Designing a minibinder against Coil containing protein

The target is Coil containing protein, or possibly one domain of it.

Target sequence: MLKSYKCHKEVLARPMTRGEYNEYRGWTMPEDEDPSDQGYLVEYPDSPTTGMPEGHTNYISWSPKEQFENGYFHLPEQEDLTGIMRYFAYKHLPEKLQKVSKPVGDLSLLMNELPDGPEKSAGLRKLLEAKDCFVRAALG

Starting binder sequence: GSSEEIKEEVKEELEEIEKLIKKLPKNVDKKDINKAFKLAFKVLEKIEDNDDIDEELIEKFMNLYVKLYNFIYILLKELEKQ

The two are predicted to dock like this:
């Protein structure tokens, strides 16, 4: 019986068409594939491997745009965060506190995609207060 | 409140947070940290609800917020010794 699991691993990626990726790998593209298909080059930092193109020491693949965007969202650099989002930054914290603060920070990025307005603002404030409470709870 | 009243409330609350932060290095106290976070949330709400809060006050708040997290780290280290 298969059981449900959820991935929390992060990848590096950049936009790249199917045709561009095949050329990048030095591969002959199959006749039944469209070189203009939109997608992403995806690199997996926890999967060291050899035989990858120059500049990659980790496994890379290509993912169709819709499939990739359904499974991933962008993690901006924390110094680029603005407004209330700045208070969700966590990379400067000890690892023990990051276990608590990172999931909340990632959720804040998803919720920030909601339309601007008083409900989103109030939701983010409540989420930030919850994060601070959970961090304090982790201390005992 | 009025815009002027809210600005004064922010200033007073930041001063109170600053007093709590100055106290913490001498005696790290979880109650003072909790009180400072409650005040910080009040300030944050006013900053987010009022477009005319001075950038200087916002920067001061951000600096104090970072300092509060530093004391959470210190408290964690103290608990690990026990």
């Amino acid at each position: 019986m298969l059981k449900s699991y959820k991935c929390h691993k992060e990848v590096l990626a950049r936009p790249m068409t199917r045709g561009e990726y095949n050329e990048y790998r030095g591969w002959t593209m199959p006749e039944d594939e469209d070189p203009s298909d939109q997608g992403y080059l995806v690199e997996y930092p926890d999967s060291p491997t050899t035989g990858m193109p120059e500049g990659h020491t980790n496994y890379i693949s290509w993912s169709p745009k819709e499939q990739f965007e359904n499974g991933y969202f962008h993690l901006p650099e924390q110094e680029d965060l603005t407004g209330i989002m700045r208070y969700f930054a966590y990379k400067h914290l000890p690892e023990k506190l990051q276990k608590v603060s990172k999931p909340v920070g990632d959720l804040s990025l998803l919720m920030n995609e909601l339309p601007d307005g008083p409900e989103k603002s109030a939701g983010l404030r409540k989420l930030l207060e919850a994060k601070d409470c959970f961090v304090r709870a982790a201390l005992g | 409140g009025s815009s002027e009243e809210i600005k004064e409330e922010v200033k007073e609350e930041l001063e109170e947070i600053e007093k709590l932060i100055k106290k913490l290095p001498k005696n790290v106290d979880k109650k003072d940290i909790n009180k400072a976070f409650k005040l910080a949330f009040k300030v944050l709400e006013k900053i987010e609800d009022n477009d005319d809060i001075d950038e200087e006050l916002i920067e001061k708040f951000m600096n104090l917020y970072v300092k509060l997290y530093n004391f959470i780290y210190i408290l964690l280290k103290e608990l690990e010794k026990q």

All structures and binding outcomes here are computed estimates, and none has been measured.

Round 1. The L76I variant is predicted to bind about as strongly as the starting design. The mutation, in the binder's third helix, keeps a hydrophobic side chain of the same size and moves its branch closer to the backbone. Neither version can be placed reliably on the target, so there are no contacts to compare. The starting design remains the current lead.

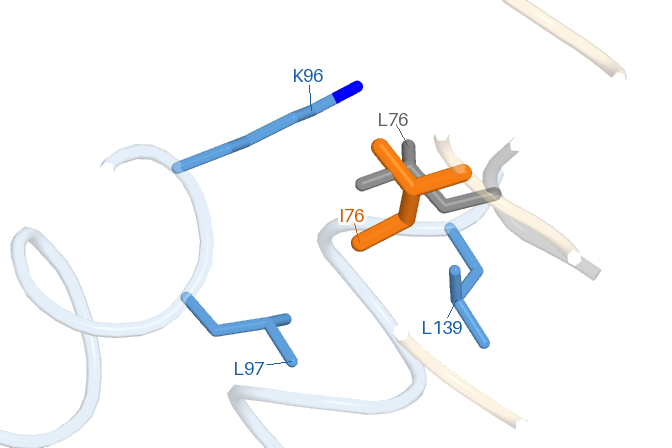
The L76I site near target K96, L97 and L139, with the old side chain in gray, the new one in orange and target residues in blue. The close-ups each come from a single predicted structure, whose polar contacts are dashed; the text follows the consensus of the predictions, so the two can differ.

Round 2. Next is N34K, and predicted affinity for the target worsens. A neutral amide in the binder's second helix becomes a long, positively charged side chain. The binder has no dependable placement before or after, so contacts can't explain the drop, though positive charge may be unwelcome at this position. The lysine is dropped.

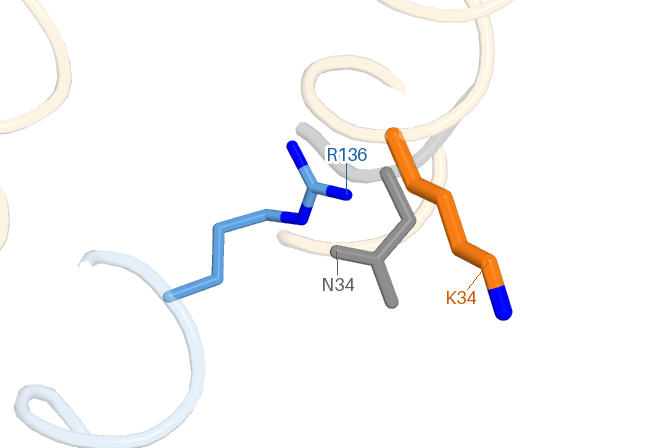
The binder's N34K mutation, shown with target R136.

Round 3. When it comes to N34D, modelled binding gets better. The binder now settles into a defined position, where its D34 forms a salt bridge with R136 on a target helix. Taken with round 2, this suggests charge complementarity: near that arginine, a negative side chain does better than a neutral one, and a positive one does worse. N34D is carried forward in the current lead.

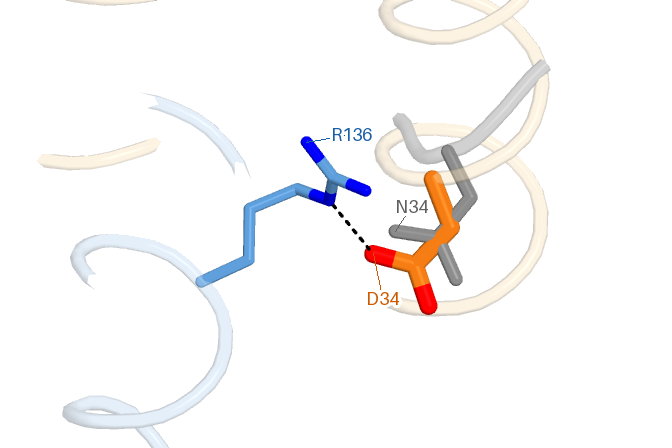
The binder's N34D mutation, shown with target R136.

Round 4. The predicted interaction of the M62A variant gains strength over the current lead. In the binder's third helix, M62 lies against target R86 and Y87, whereas alanine reaches only Y87. Losing a contact doesn't in itself explain a gain. Possibly the long, flexible methionine is awkward to accommodate, while alanine supports the helix and still meets the aromatic ring. M62A joins the current lead.

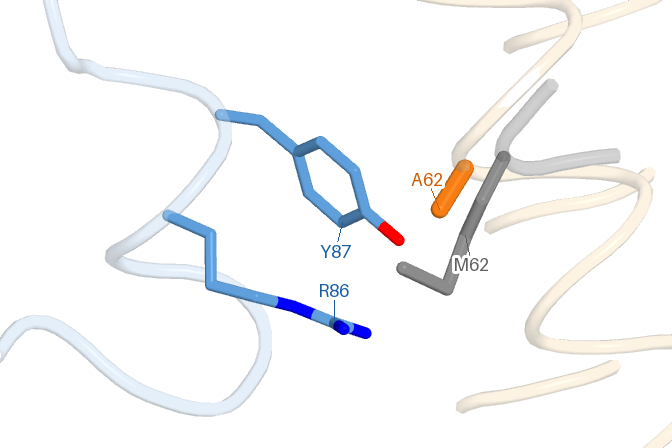
A close view of M62A with target R86 and Y87.

Round 5. The mutation is F37D, and computed affinity falls. Binder F37, in the second helix, rests against target D132 and R136. Aspartate makes a salt bridge with that arginine but also brings its negative charge close to the target's D132. Elsewhere, the salt bridge to target R125 passes from binder D49 to E48, and target K131 gains a contact with binder Y69 while losing its hydrogen bond to binder Y65. Repulsion and the loss of the ring's broad surface probably outweigh the new ion pair, so check an arginine's neighbours before putting an acid against it. F37 stays.

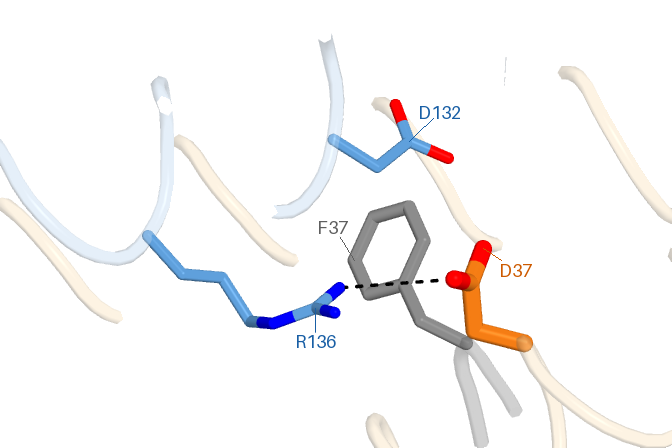
Position 37 of the binder in F37D, alongside target D132 and R136.

Round 6. With K30S and D49W together, predicted binding gets far worse. Both sit in the binder's second helix, where K30 is near the like charge of target R136 and D49 forms a salt bridge with target R125. After the change, the binder has no reliable placement. Tryptophan cannot keep the ion pair and adds considerable bulk, but this round can't divide the blame between the mutations. Neither is kept.

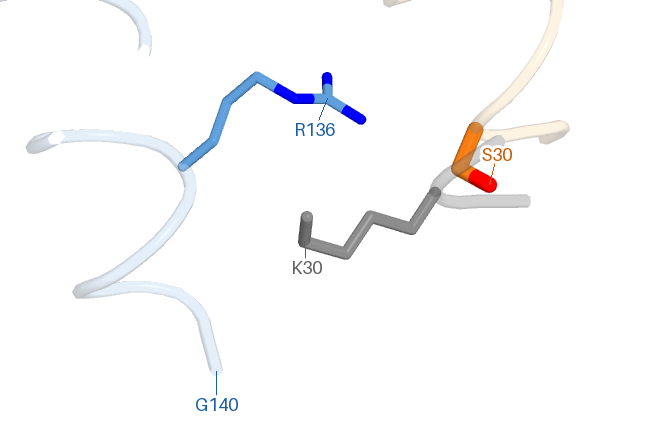
The K30S mutation, drawn with target R136 and G140.

Round 7. The K30G variant loses a great deal of predicted strength against the current lead. Removing a positive charge near target R136 looks helpful on paper, yet the complex again becomes too uncertain to read. Glycine may loosen the binder's second helix, and serine is also a poorer helix former than lysine, which would fit round 6. That is an inference, since the contacts reveal no useful role for the lysine. The current lead retains K30.

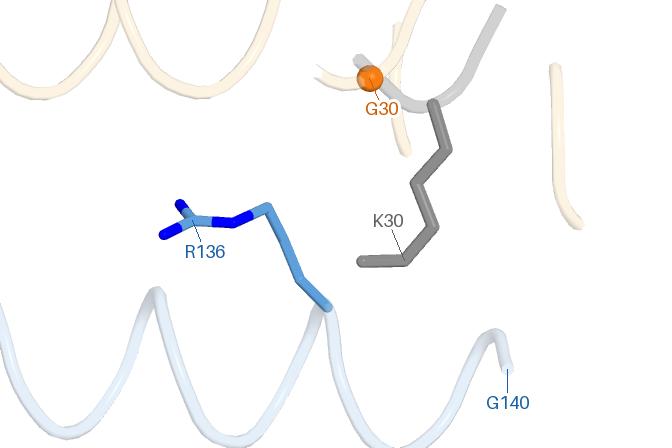
The K30G mutation, drawn with target R136 and G140.

Round 8. Next comes F41Y, and predicted affinity improves. In the binder's second helix, phenylalanine contacts target R125 and E129. Tyrosine lies against target L128, E129 and D132, and hydrogen bonds to D132. Around it, binder E48 takes over from D49 in the salt bridge to target R125, while binder Y65 gives up its hydrogen bond to target K131 and its packing against D132. The likely benefit is that tyrosine keeps an aromatic surface while offering a hydroxyl to the target's carboxylate. F41Y is carried forward.

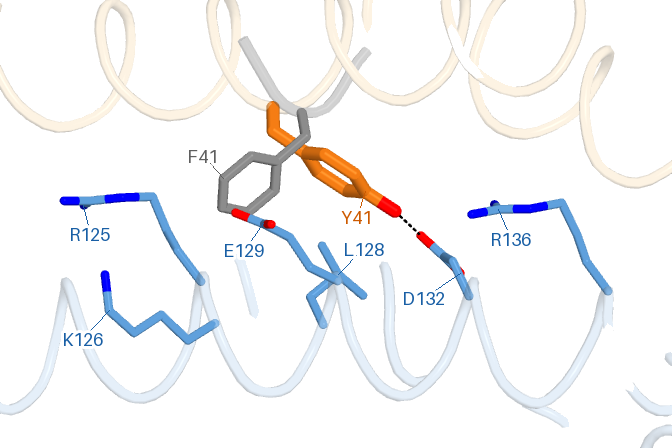
F41Y among target residues R125, K126, L128, E129, D132 and R136.

Round 9. As for E45K, modelled binding stays about where it was. Binder E45, in the second helix, lies along target R125 and forms a salt bridge with it. Lysine preserves the side-chain contact but puts like charges together. That this costs so little suggests the ion pair contributes little, perhaps because binder E48 also pairs with the same arginine. The current lead keeps E45.

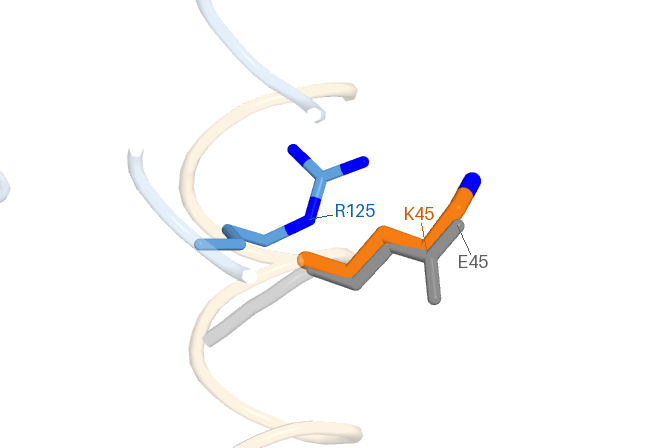
A close view of E45K and target R125.

Round 10. The variant carrying Y73I and L76E gains predicted strength over the current lead. Both positions are in the binder's third helix. Y73 touches P94 in a target loop, and isoleucine reaches target L93 as well. L76 contacts target P94, K96, L97 and L139, and glutamate keeps all of these except K96, so a salt bridge to that lysine is not the explanation. Isoleucine may fit the nonpolar loop residues better, and glutamate's methylene groups may supply enough packing, but neither mutation is tested alone. They enter the current lead as a pair.

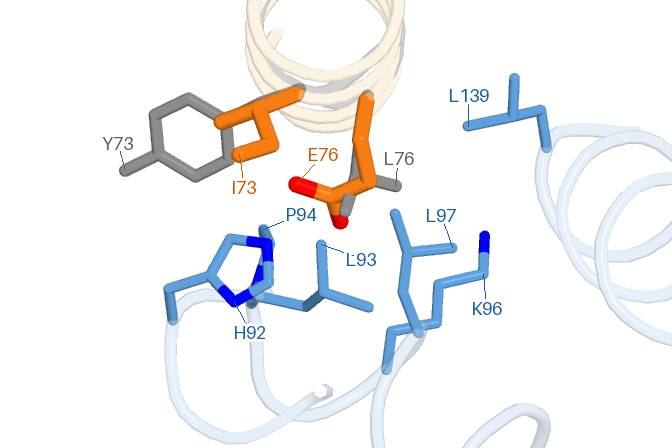
Y73I and L76E with target H92, L93, P94, K96, L97 and L139.

Round 11. The mutation is Y69H, and computed affinity drops sharply. Binder Y69, in the third helix, nestles against target L93, D132 and V135 and hydrogen bonds to D132. Histidine keeps a hydrogen bond to that aspartate but loses the packing, and a new contact between binder Y65 and target L128 doesn't make up for it. The larger, more hydrophobic ring seems to matter here, spanning the gap between the target's loop and helix in a way a hydrogen bond alone cannot. Y69 stays.

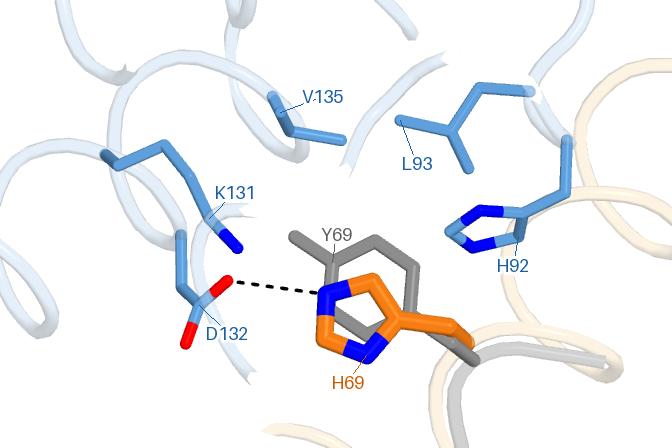
Y69H shown with target H92, L93, K131, D132 and V135.

Round 12. When it comes to E48D, predicted binding is essentially unchanged. The shorter acid in the binder's second helix keeps both the packing and the salt bridge with target R125, and it also touches target S121. Meanwhile, binder Y41 loses contact with target L128, and binder L75 with target L139. Either acid apparently reaches the arginine well enough, and the other shifts may be minor or cancel out. The current lead keeps E48.

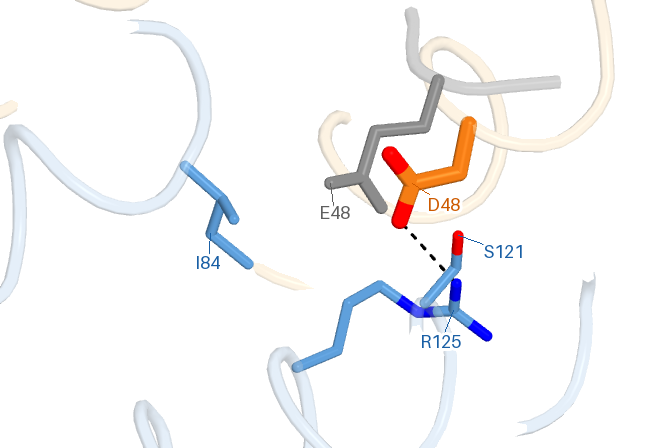
The E48D site with target I84, S121 and R125.

Round 13. The A62K variant roughly matches the predicted strength of the current lead. Alanine's contact with target Y87 gives way to a lysine lying against target R86, despite their like charges. So this third-helix position can take a long side chain, and round 4 shouldn't be read as a simple rule that smaller is better. The contacts don't explain why lysine matches alanine when methionine falls short. A62 is retained.

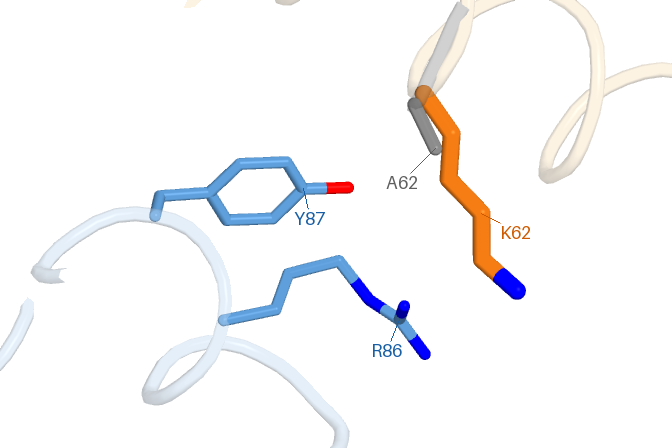
A close view of A62K with target R86 and Y87.

Round 14. E45K comes up again, now on a binder that includes Y73I and L76E, and expected affinity holds about level. As before, lysine stays against target R125 and replaces the salt bridge with a like-charge pairing. This time binder E48 also loses its packing against that arginine, though not its salt bridge. A similar result in both backgrounds supports the idea that the charge at binder position 45 matters little. The mutation is not adopted.

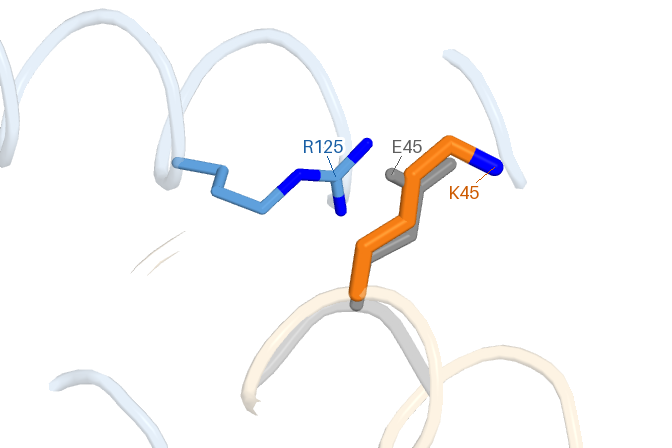
The binder's E45K mutation beside target R125.

Round 15. With E59D, modelled binding remains much the same. Binder E59, in the third helix, forms a salt bridge with target R86, while the shorter aspartate makes no lasting contact with the target. Binder L75 also loses touch with target L139. The bridge appears dispensable, as ion pairs often are when water can readily take a partner's place. The current lead is unchanged.

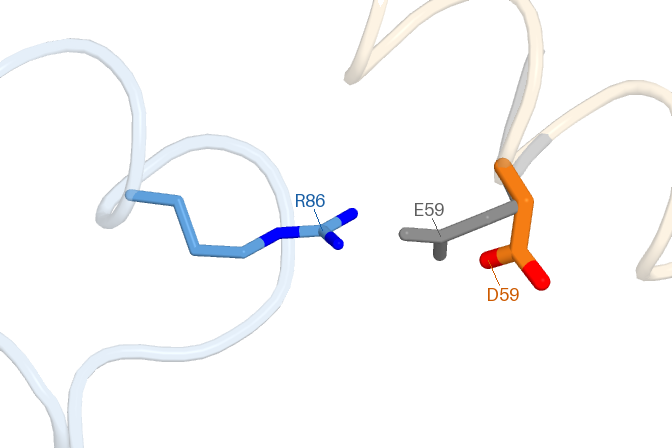
The binder's E59D mutation beside target R86.

Round 16. The predicted interaction of the I58V variant is about as strong as that of the current lead. Isoleucine at this third-helix position only grazes target R86, and valine does the same. Trimming one carbon from a side chain at the fringe of the interface probably changes too little to matter. I58 stays.

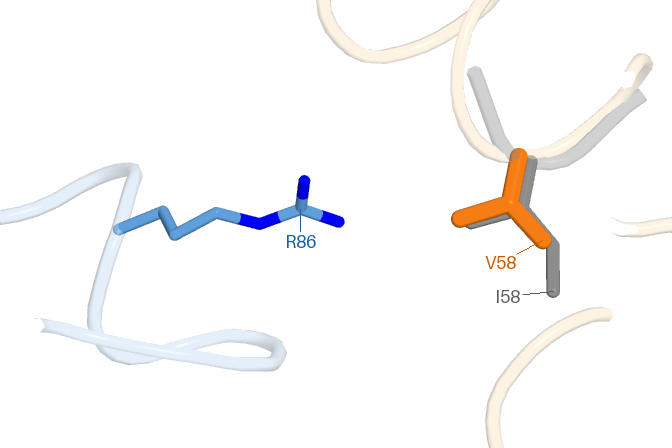
Position 58 of the binder in I58V, alongside target R86.

Round 17. Next is Y65D, and predicted affinity is far worse. Binder Y65, in the third helix, leans on target Y87 and hydrogen bonds to target D132. With aspartate there, the binder can no longer be positioned with any certainty. A plausible reading is that the mutation removes both the aromatic surface and the hydrogen bond donor, while adding negative charge near the target's own aspartate. The current lead keeps Y65.

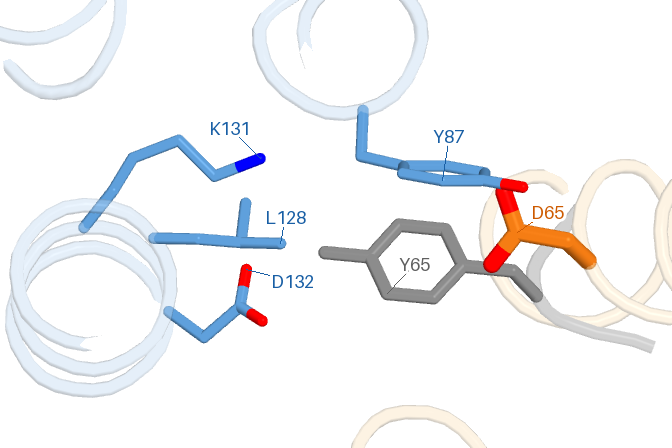
Y65D shown with target Y87, L128, K131 and D132.

Round 18. As for E48S combined with I72E, computed binding gets much worse. In the binder's second helix, S48 still touches target R125 but cannot form the salt bridge, which binder D49 picks up. In the third helix, position 72 trades a hydrophobic contact with target L139 for packing and a salt bridge with target R136. The binder's aromatics suffer too: F37 loses contact with target D132, Y41 loses target L128, and Y69 loses its hydrogen bond to target D132. The new ion pairs may come at the cost of the central fit, though neither mutation can be blamed individually. Both are dropped.

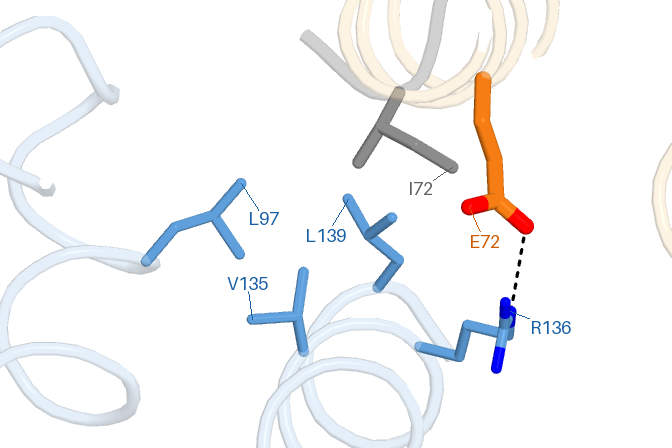
The I72E mutation with target L97, V135, R136 and L139.

The best design overall is the lead that emerges from round 10, carrying N34D, F41Y, M62A, Y73I and L76E. It is predicted to bind far better than the starting design, and its interface is modelled with confidence.

Final binder sequence: GSSEEIKEEVKEELEEIEKLIKKLPKNVDKKDIDKAFKLAYKVLEKIEDNDDIDEELIEKFANLYVKLYNFIIILEKELEKQ

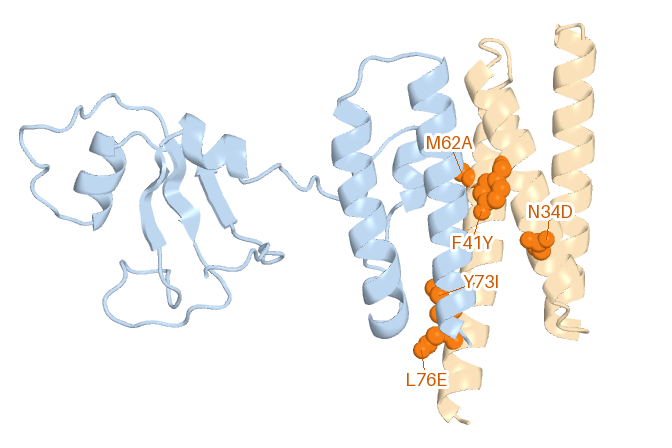
The whole final complex, with the target in pale blue, the binder in pale orange and side chains that differ from the start as orange spheres.

So what does this target want from a binder? The predictions favor aromatic side chains from the second and third helices gathered around target D132. Binder Y41, Y65 and Y69 all hydrogen bond to it, while F37 lies against it and target R136. The rings also supply packing, with Y41 on target L128 and E129, Y65 on target Y87, and Y69 on target L93 and V135. Tyrosine is preferred to phenylalanine at binder position 41, and strongly preferred to histidine at 69.

Around that center, the predictions favor an acid at binder position 34 to pair with target R136, along with mostly nonpolar contacts elsewhere. Binder L44 meets target I84 and R125, F61 and A62 meet target Y87, and I72, L75 and L79 gather at target L139, although of these only position 62 is varied alone. Binder I73 and E76 are favored as a pair against the target surface around P94. There is more freedom at binder positions 45, 48, 58 and 59, near target R125 and R86, where the single mutations tried leave predicted binding about the same.

The predictions argue against lysine at binder position 34, methionine at 62, aspartate in place of the rings at 37 or 65, and glycine at 30. They also disfavor K30S with D49W, and E48S with I72E. Above all, they favor preserving the aromatic and hydrophobic packing, even when giving some of it up would add a salt bridge.